Student: The target is an archaeal VapC family toxin from a type II toxin-antitoxin system, with the sequence MYFIDSSIFLELYLMQDKWEDCEVLFQKIADSKLTAACSDFLIYSSIIVMETRAKEIERIKKFLVMIENLGGLRIIRPGLEEWKNATKTMKEENLDFDDALVISCMKANNIRDLISFDRHFDKVKEIRRIEPRGVL

The starting minibinder is RASRAARAGMSKAERAEDDLEYAKSRGLIGPFERALLRILIKALKRALAAGEEGSPQARRTEETLQDLNREADRLRREYERLQ

In silico complex, binder last:
Amino acid sequence: MYFIDSSIFLELYLMQDKWEDCEVLFQKIADSKLTAACSDFLIYSSIIVMETRAKEIERIKKFLVMIENLGGLRIIRPGLEEWKNATKTMKEENLDFDDALVISCMKANNIRDLISFDRHFDKVKEIRRIEPRGVL
Amino acid sequence: RASRAARAGMSKAERAEDDLEYAKSRGLIGPFERALLRILIKALKRALAAGEEGSPQARRTEETLQDLNREADRLRREYERLQ
Repeated sequence: MYFIDSSIFLELYLMQDKWEDCEVLFQKIADSKLTAACSDFLIYSSIIVMETRAKEIERIKKFLVMIENLGGLRIIRPGLEEWKNATKTMKEENLDFDDALVISCMKANNIRDLISFDRHFDKVKEIRRIEPRGVL
Repeated sequence: RASRAARAGMSKAERAEDDLEYAKSRGLIGPFERALLRILIKALKRALAAGEEGSPQARRTEETLQDLNREADRLRREYERLQ
């Protein structure tokens, strides 16, 4: 099982350099040939970035339709205990809270593999960061 | 783009794909919308293969695909009218 951070959602939504790899990844999740998890806060933070860049309400709605149709995607809702654990991770790994909460969610769910373009996760020994092409 | 005669022989799915390719060639729909369409087709195919064609989820996916296809078809017709 893989965990997906917001960099993957935004790569596709903003049509960044590796958006095609992200599309294929999402196709596999939609087809349930790949199972993955993310957190509700990552969907929320992705939408905030989308709104900040351009208030295109119809495109944001289409993004949410995509999320709804990712049959192999489990959306995790961290509780306060995961938030408390994230503050320890912030200090131990020198990470911002949202990145530390990704780690906290992964640990709480026994997920070791993170699909992300953000190389600052590479210093975290308990996880393995993979780009979409490495999973395809 | 497919001729009128060729389109008359197409299934609904084939016509939708032709409309999408035409709109793409004219810049009428963006690459995100095209990627979304391809992702939703995968979701619908999974639901059909699993025998879930009547499920609320499968119906919502199909309705969303139809909405995207209607938008592509509408843009195609509008572009052709302005030529």

Tutor: All the structures here are computed, and every statement about binding rests on a prediction, not a measurement.

Student: What does E33I+A35M do to the starting binder?

Tutor: Predicted binding is greatly reduced. In the starting design, our baseline, binder E33 forms salt bridges with target R59 and K62, while A35 rests against target E23. The mutant cannot be placed reliably. Isoleucine cannot pair with those charges and methionine may crowd E23, so either could be responsible.

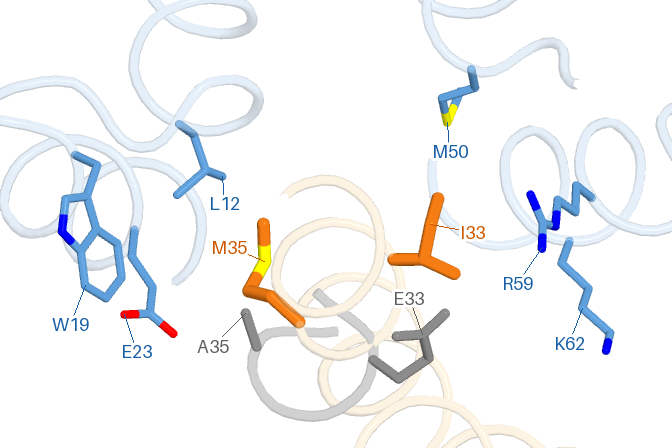
E33I+A35M near target E23, R59 and K62, with old side chains gray, new ones orange and target residues blue. Dashes in these pictures mark polar contacts in a single prediction; the description keeps to bonds found in a majority of the models.

Student: And F32K+E33N?

Tutor: There is a large predicted loss. Binder F32 normally nestles among target L12, Y13, M15, R59, K62 and F63. No dependable complex emerges, but lysine would bring a positive charge into that partly greasy, partly basic pocket, just as asparagine removes the neighboring negative one.

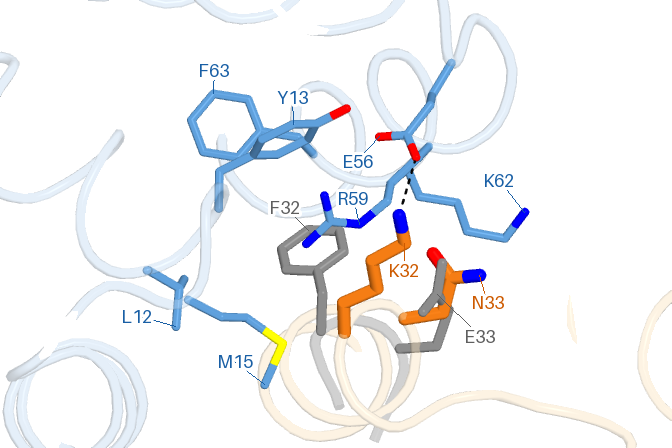
F32K+E33N beside target L12, Y13, M15, R59, K62 and F63.

Student: What about E33P+R38Y?

Tutor: It is predicted to impair binding, and its placement is uncertain. The binder gives up the charges that pair E33 with target R59 and K62, and R38 with target E23. Proline may also distort the binder's second helix.

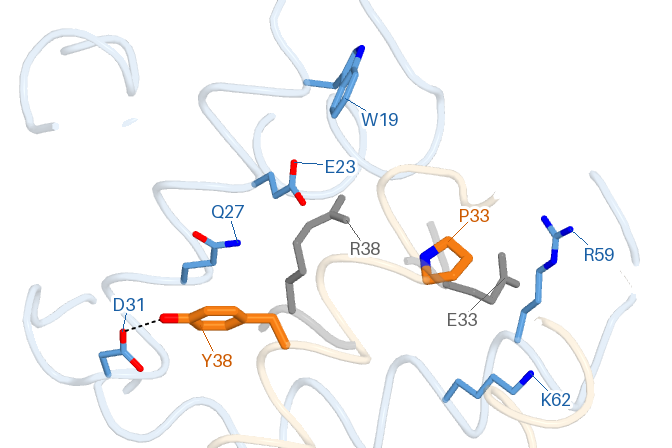
E33P+R38Y with target E23, Q27, R59 and K62.

Student: How does A35N+A43N fare?

Tutor: Predicted affinity decreases. These binder alanines lie against target E23 and N69, respectively. Asparagine is larger, more polar and less suited to a helix, which might matter, though the modelled complex is too uncertain to tell.

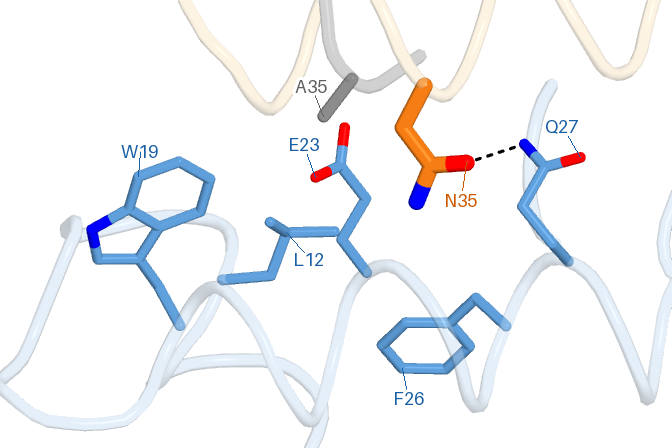
A35N near target E23, F26 and Q27.

Student: What happens with P31V+L36R?

Tutor: The pair is predicted to be strongly deleterious. In the baseline, binder P31 touches target M15, and L36 leans on target K62 and M66. The mutant has no trustworthy placement, but arginine would plausibly be unwelcome between a lysine and a nonpolar methionine.

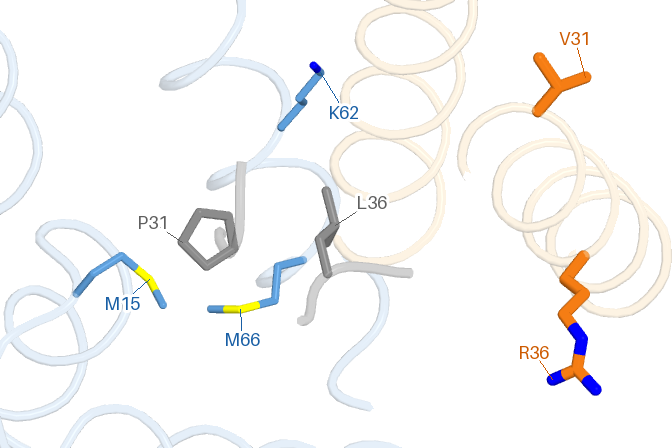
P31V+L36R laid onto the earlier design's pose, beside target M15, K62 and M66.

Student: And E33S+L40M?

Tutor: Predicted affinity drops sharply. Serine cannot make the salt bridges of binder E33, and methionine replaces a leucine that fits against target V65 and N69. With no reliable structure, I suspect the missing charge, since every mutant lacking it has fared poorly, but each carries a second mutation.

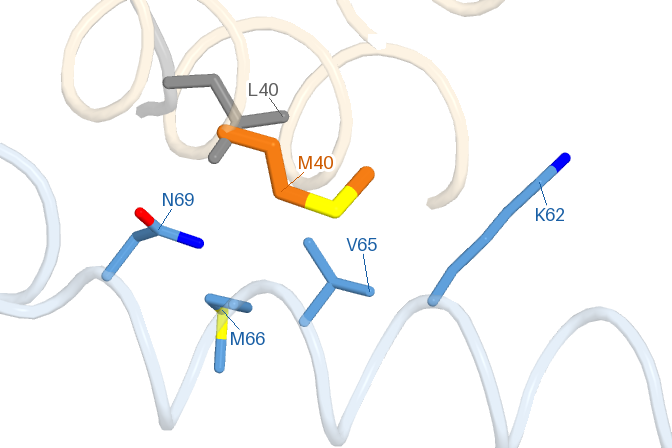
L40M near target K62, V65, M66 and N69.

Student: What does F32V+L36E give?

Tutor: A predicted loss. Binder V32 reaches only target L12 and Y13, leaving much of the phenylalanine's pocket. Binder E36 still touches target M66, and adds a hydrogen bond to Y13 and a salt bridge to R59, while binder E33 loses target K62. The new polar contacts apparently do not make up for what is lost.

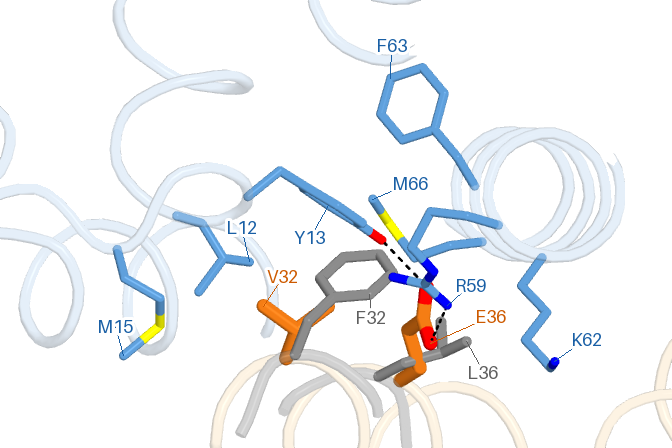
F32V+L36E among target L12, Y13, R59, K62, F63 and M66.

Student: How about R38I+T61V?

Tutor: Predicted binding is greatly improved, and this becomes the baseline. Binder position 38 trades its salt bridge with target E23 for contact with target Q27, and binder R34 takes over the pairing with E23. Binder V61 only grazes target N69, to which threonine was hydrogen bonded.

Nearby, binder P31 gains target W19, F32 exchanges target M15 for M66, and E33 lets go of target K62 but keeps R59. The helix may be settling into a better fit, though neither mutation can be credited alone.

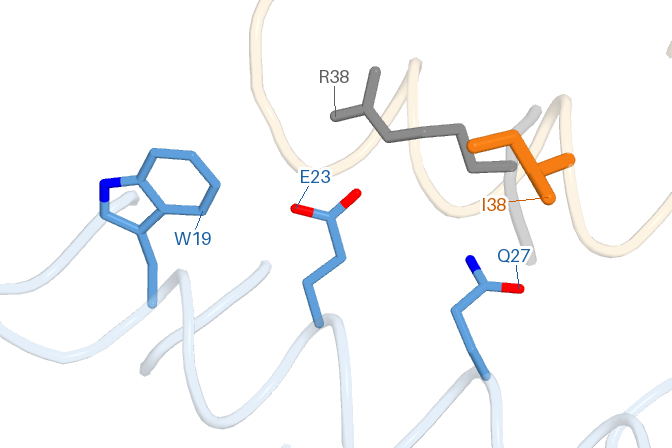
R38I near target W19, E23 and Q27.

Student: What is the effect of K12M+A16S?

Tutor: It is predicted to be beneficial, so both mutations are carried forward. Both sit in the binder's first helix, with no steady target contact before or after. Binder I39 loses a contact with target Q27, which doesn't explain the gain.

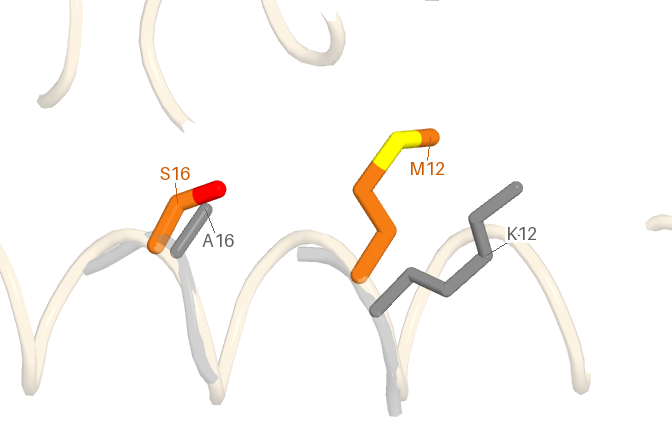
K12M+A16S, with no target residue close enough to be drawn.

Student: And F32Y+E33D?

Tutor: Predicted binding is severely reduced. Binder Y32 stays against target Y13, R59 and F63 and hydrogen bonds to the backbone of the last two, but loses L12, K62 and M66. Binder D33 no longer pairs with target R59. The hydroxyl may shift the ring, and aspartate may be too short despite having the same charge.

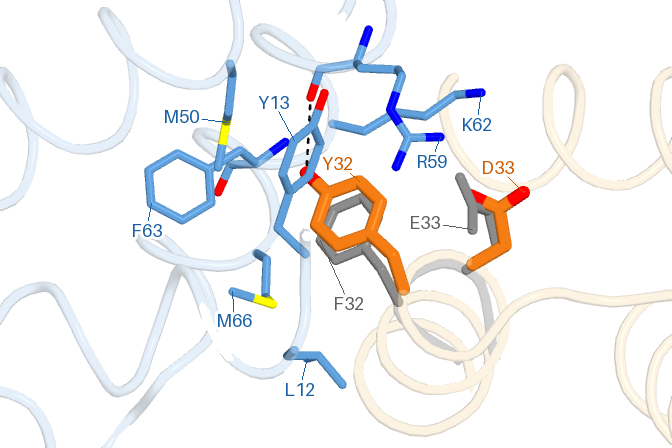
F32Y+E33D among target L12, Y13, R59, K62, F63 and M66.

Student: What about E33Q+A43V?

Tutor: This is predicted to impair binding heavily, and the complex becomes uncertain. Glutamine keeps the length of binder E33 but lacks the charge that pairs with target R59. Valine adds a branch where binder A43 sits against target N69, so crowding could also contribute.

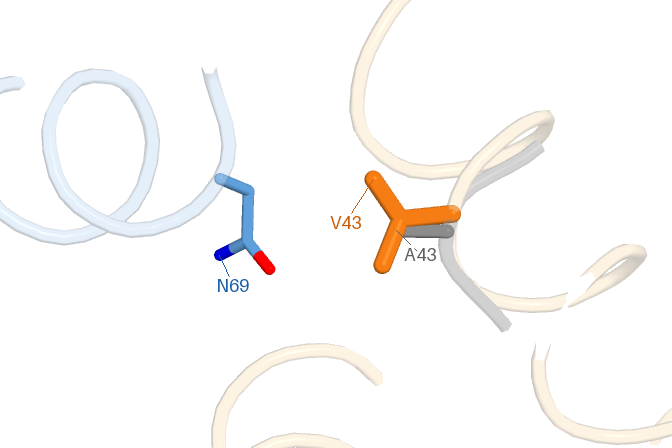
A43V beside target N69.

Student: How does K42R+R46Y turn out?

Tutor: It brings a large predicted loss. Binder K42 and R46 both form salt bridges with target D31. R42 keeps its bridge and adds a hydrogen bond to the backbone of target Q27, but Y46 makes no lasting contact, and the backbone of binder A35 loses its hydrogen bond to Q27. The second positive charge near D31 may be important.

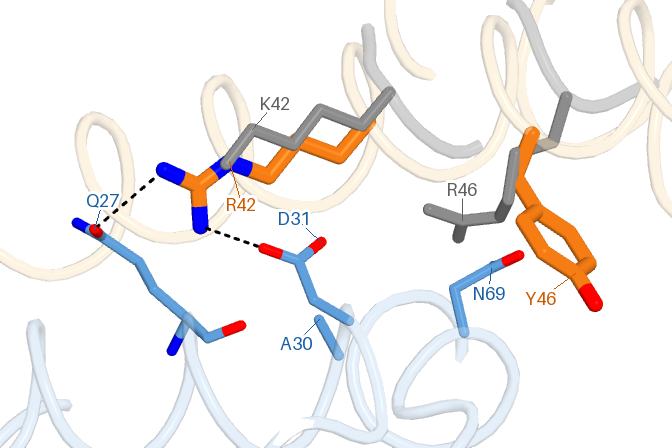
K42R+R46Y near target Q27, A30 and D31.

Student: And I39V+R46D?

Tutor: Predicted affinity decreases. Binder V39 keeps the isoleucine's contacts with target A30, M66 and N69 and adds L70. Binder D46, however, loses target D31, and K42 loses its salt bridge there too, while A35 and T64 shed a hydrogen bond to target Q27 and contact with V65, respectively. This again suggests that D31 favors positive partners, although the valine's share is unknown.

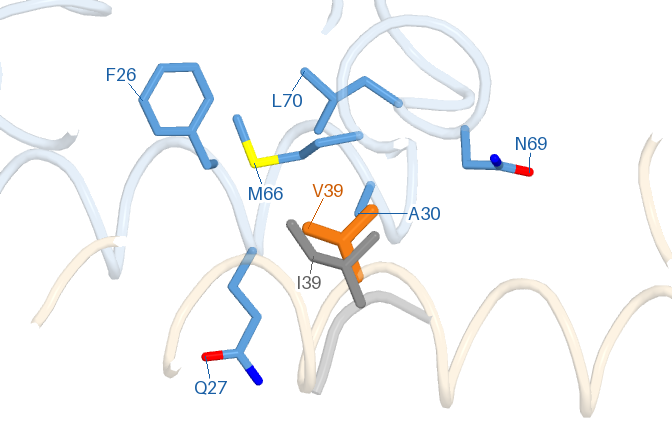
I39V among target A30, M66, N69 and L70.

Student: What does S11T+A13V do?

Tutor: It is predicted to improve binding, and the mutant becomes the baseline. These positions in the binder's first helix make no steady contact with the target in either version, so the interface offers no explanation.

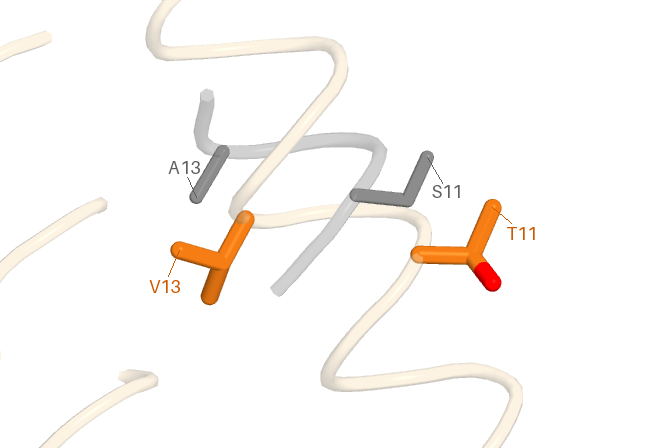
S11T+A13V, with no target residue near enough to be shown.

Student: What happens with P31L+E53P?

Tutor: Predicted affinity falls steeply, and the binder sits differently on the target. Binder P31 rests on target M15 and W19, whereas leucine finds no stable partner. Position 53, in a binder loop, stays out of contact. Proline's compact ring may suit position 31, though the new loop proline could also alter the fold.

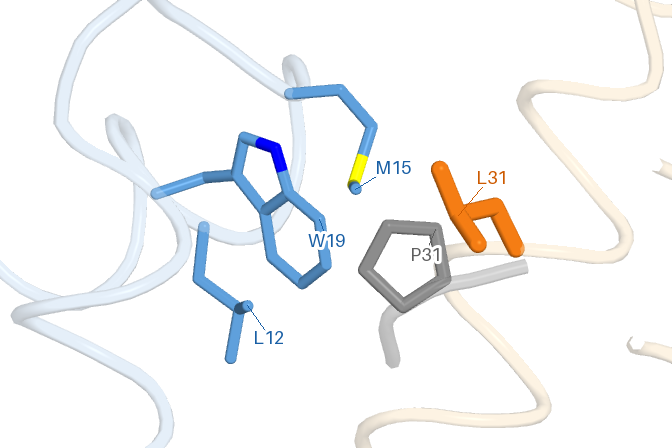
P31L near target L12, M15 and W19.

Student: And E17D+V61T?

Tutor: Predicted binding is reduced, so the baseline stays. Binder position 17 has no steady target contact with either residue. Restoring threonine at binder position 61 does not restore its hydrogen bond to target N69, which it only brushes, as valine does. The contacts don't account for this loss.

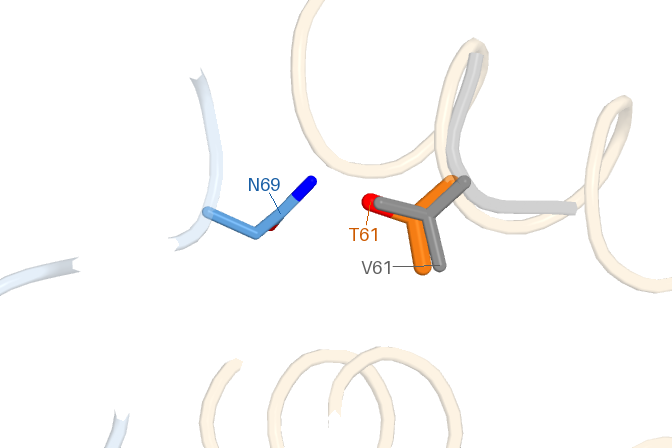
E17D+V61T, shown at position 61 beside target N69.

Student: Which design is best overall?

Tutor: The one carrying S11T+K12M+A13V+A16S+R38I+T61V, with a large predicted gain over the start and a confidently modelled interface. Its sequence is RASRAARAGMTMVERSEDDLEYAKSRGLIGPFERALLIILIKALKRALAAGEEGSPQARRVEETLQDLNREADRLRREYERLQ

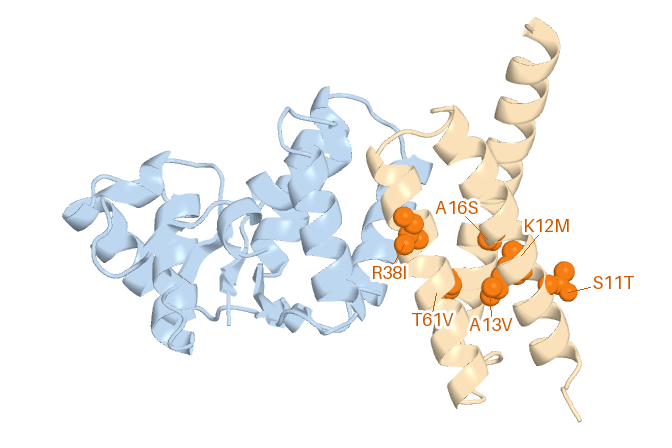
The whole final complex, with the target pale blue, the binder pale orange and side chains that differ from the start as orange spheres.

Student: So what does this target want from a binder?

Tutor: The predictions favor a helix with a nonpolar center and well-placed charges. Binder F32 fills the pocket of target L12, Y13, R59, K62, F63 and M66, and P31 meets target M15 and W19. Binder L36, I39 and L40 cover the patch around target V65, M66 and N69, I38 lies against target Q27, and small alanines fit at 35 and 43.

Around that center, the models favor glutamate at binder position 33 for target R59, arginine at 34 for target E23, and positive side chains at 42 and 46 for target D31. The binder's third helix adds R60, paired with target E68, and T64 and L68, against target V65 and K62.

The predictions disfavor designs that shrink F32 or make it polar, shorten or neutralize E33, put a charge at 36, enlarge the two alanines, replace P31 or remove the positive charge at 46. Because the mutations come in pairs, these are patterns, not separate verdicts on each residue.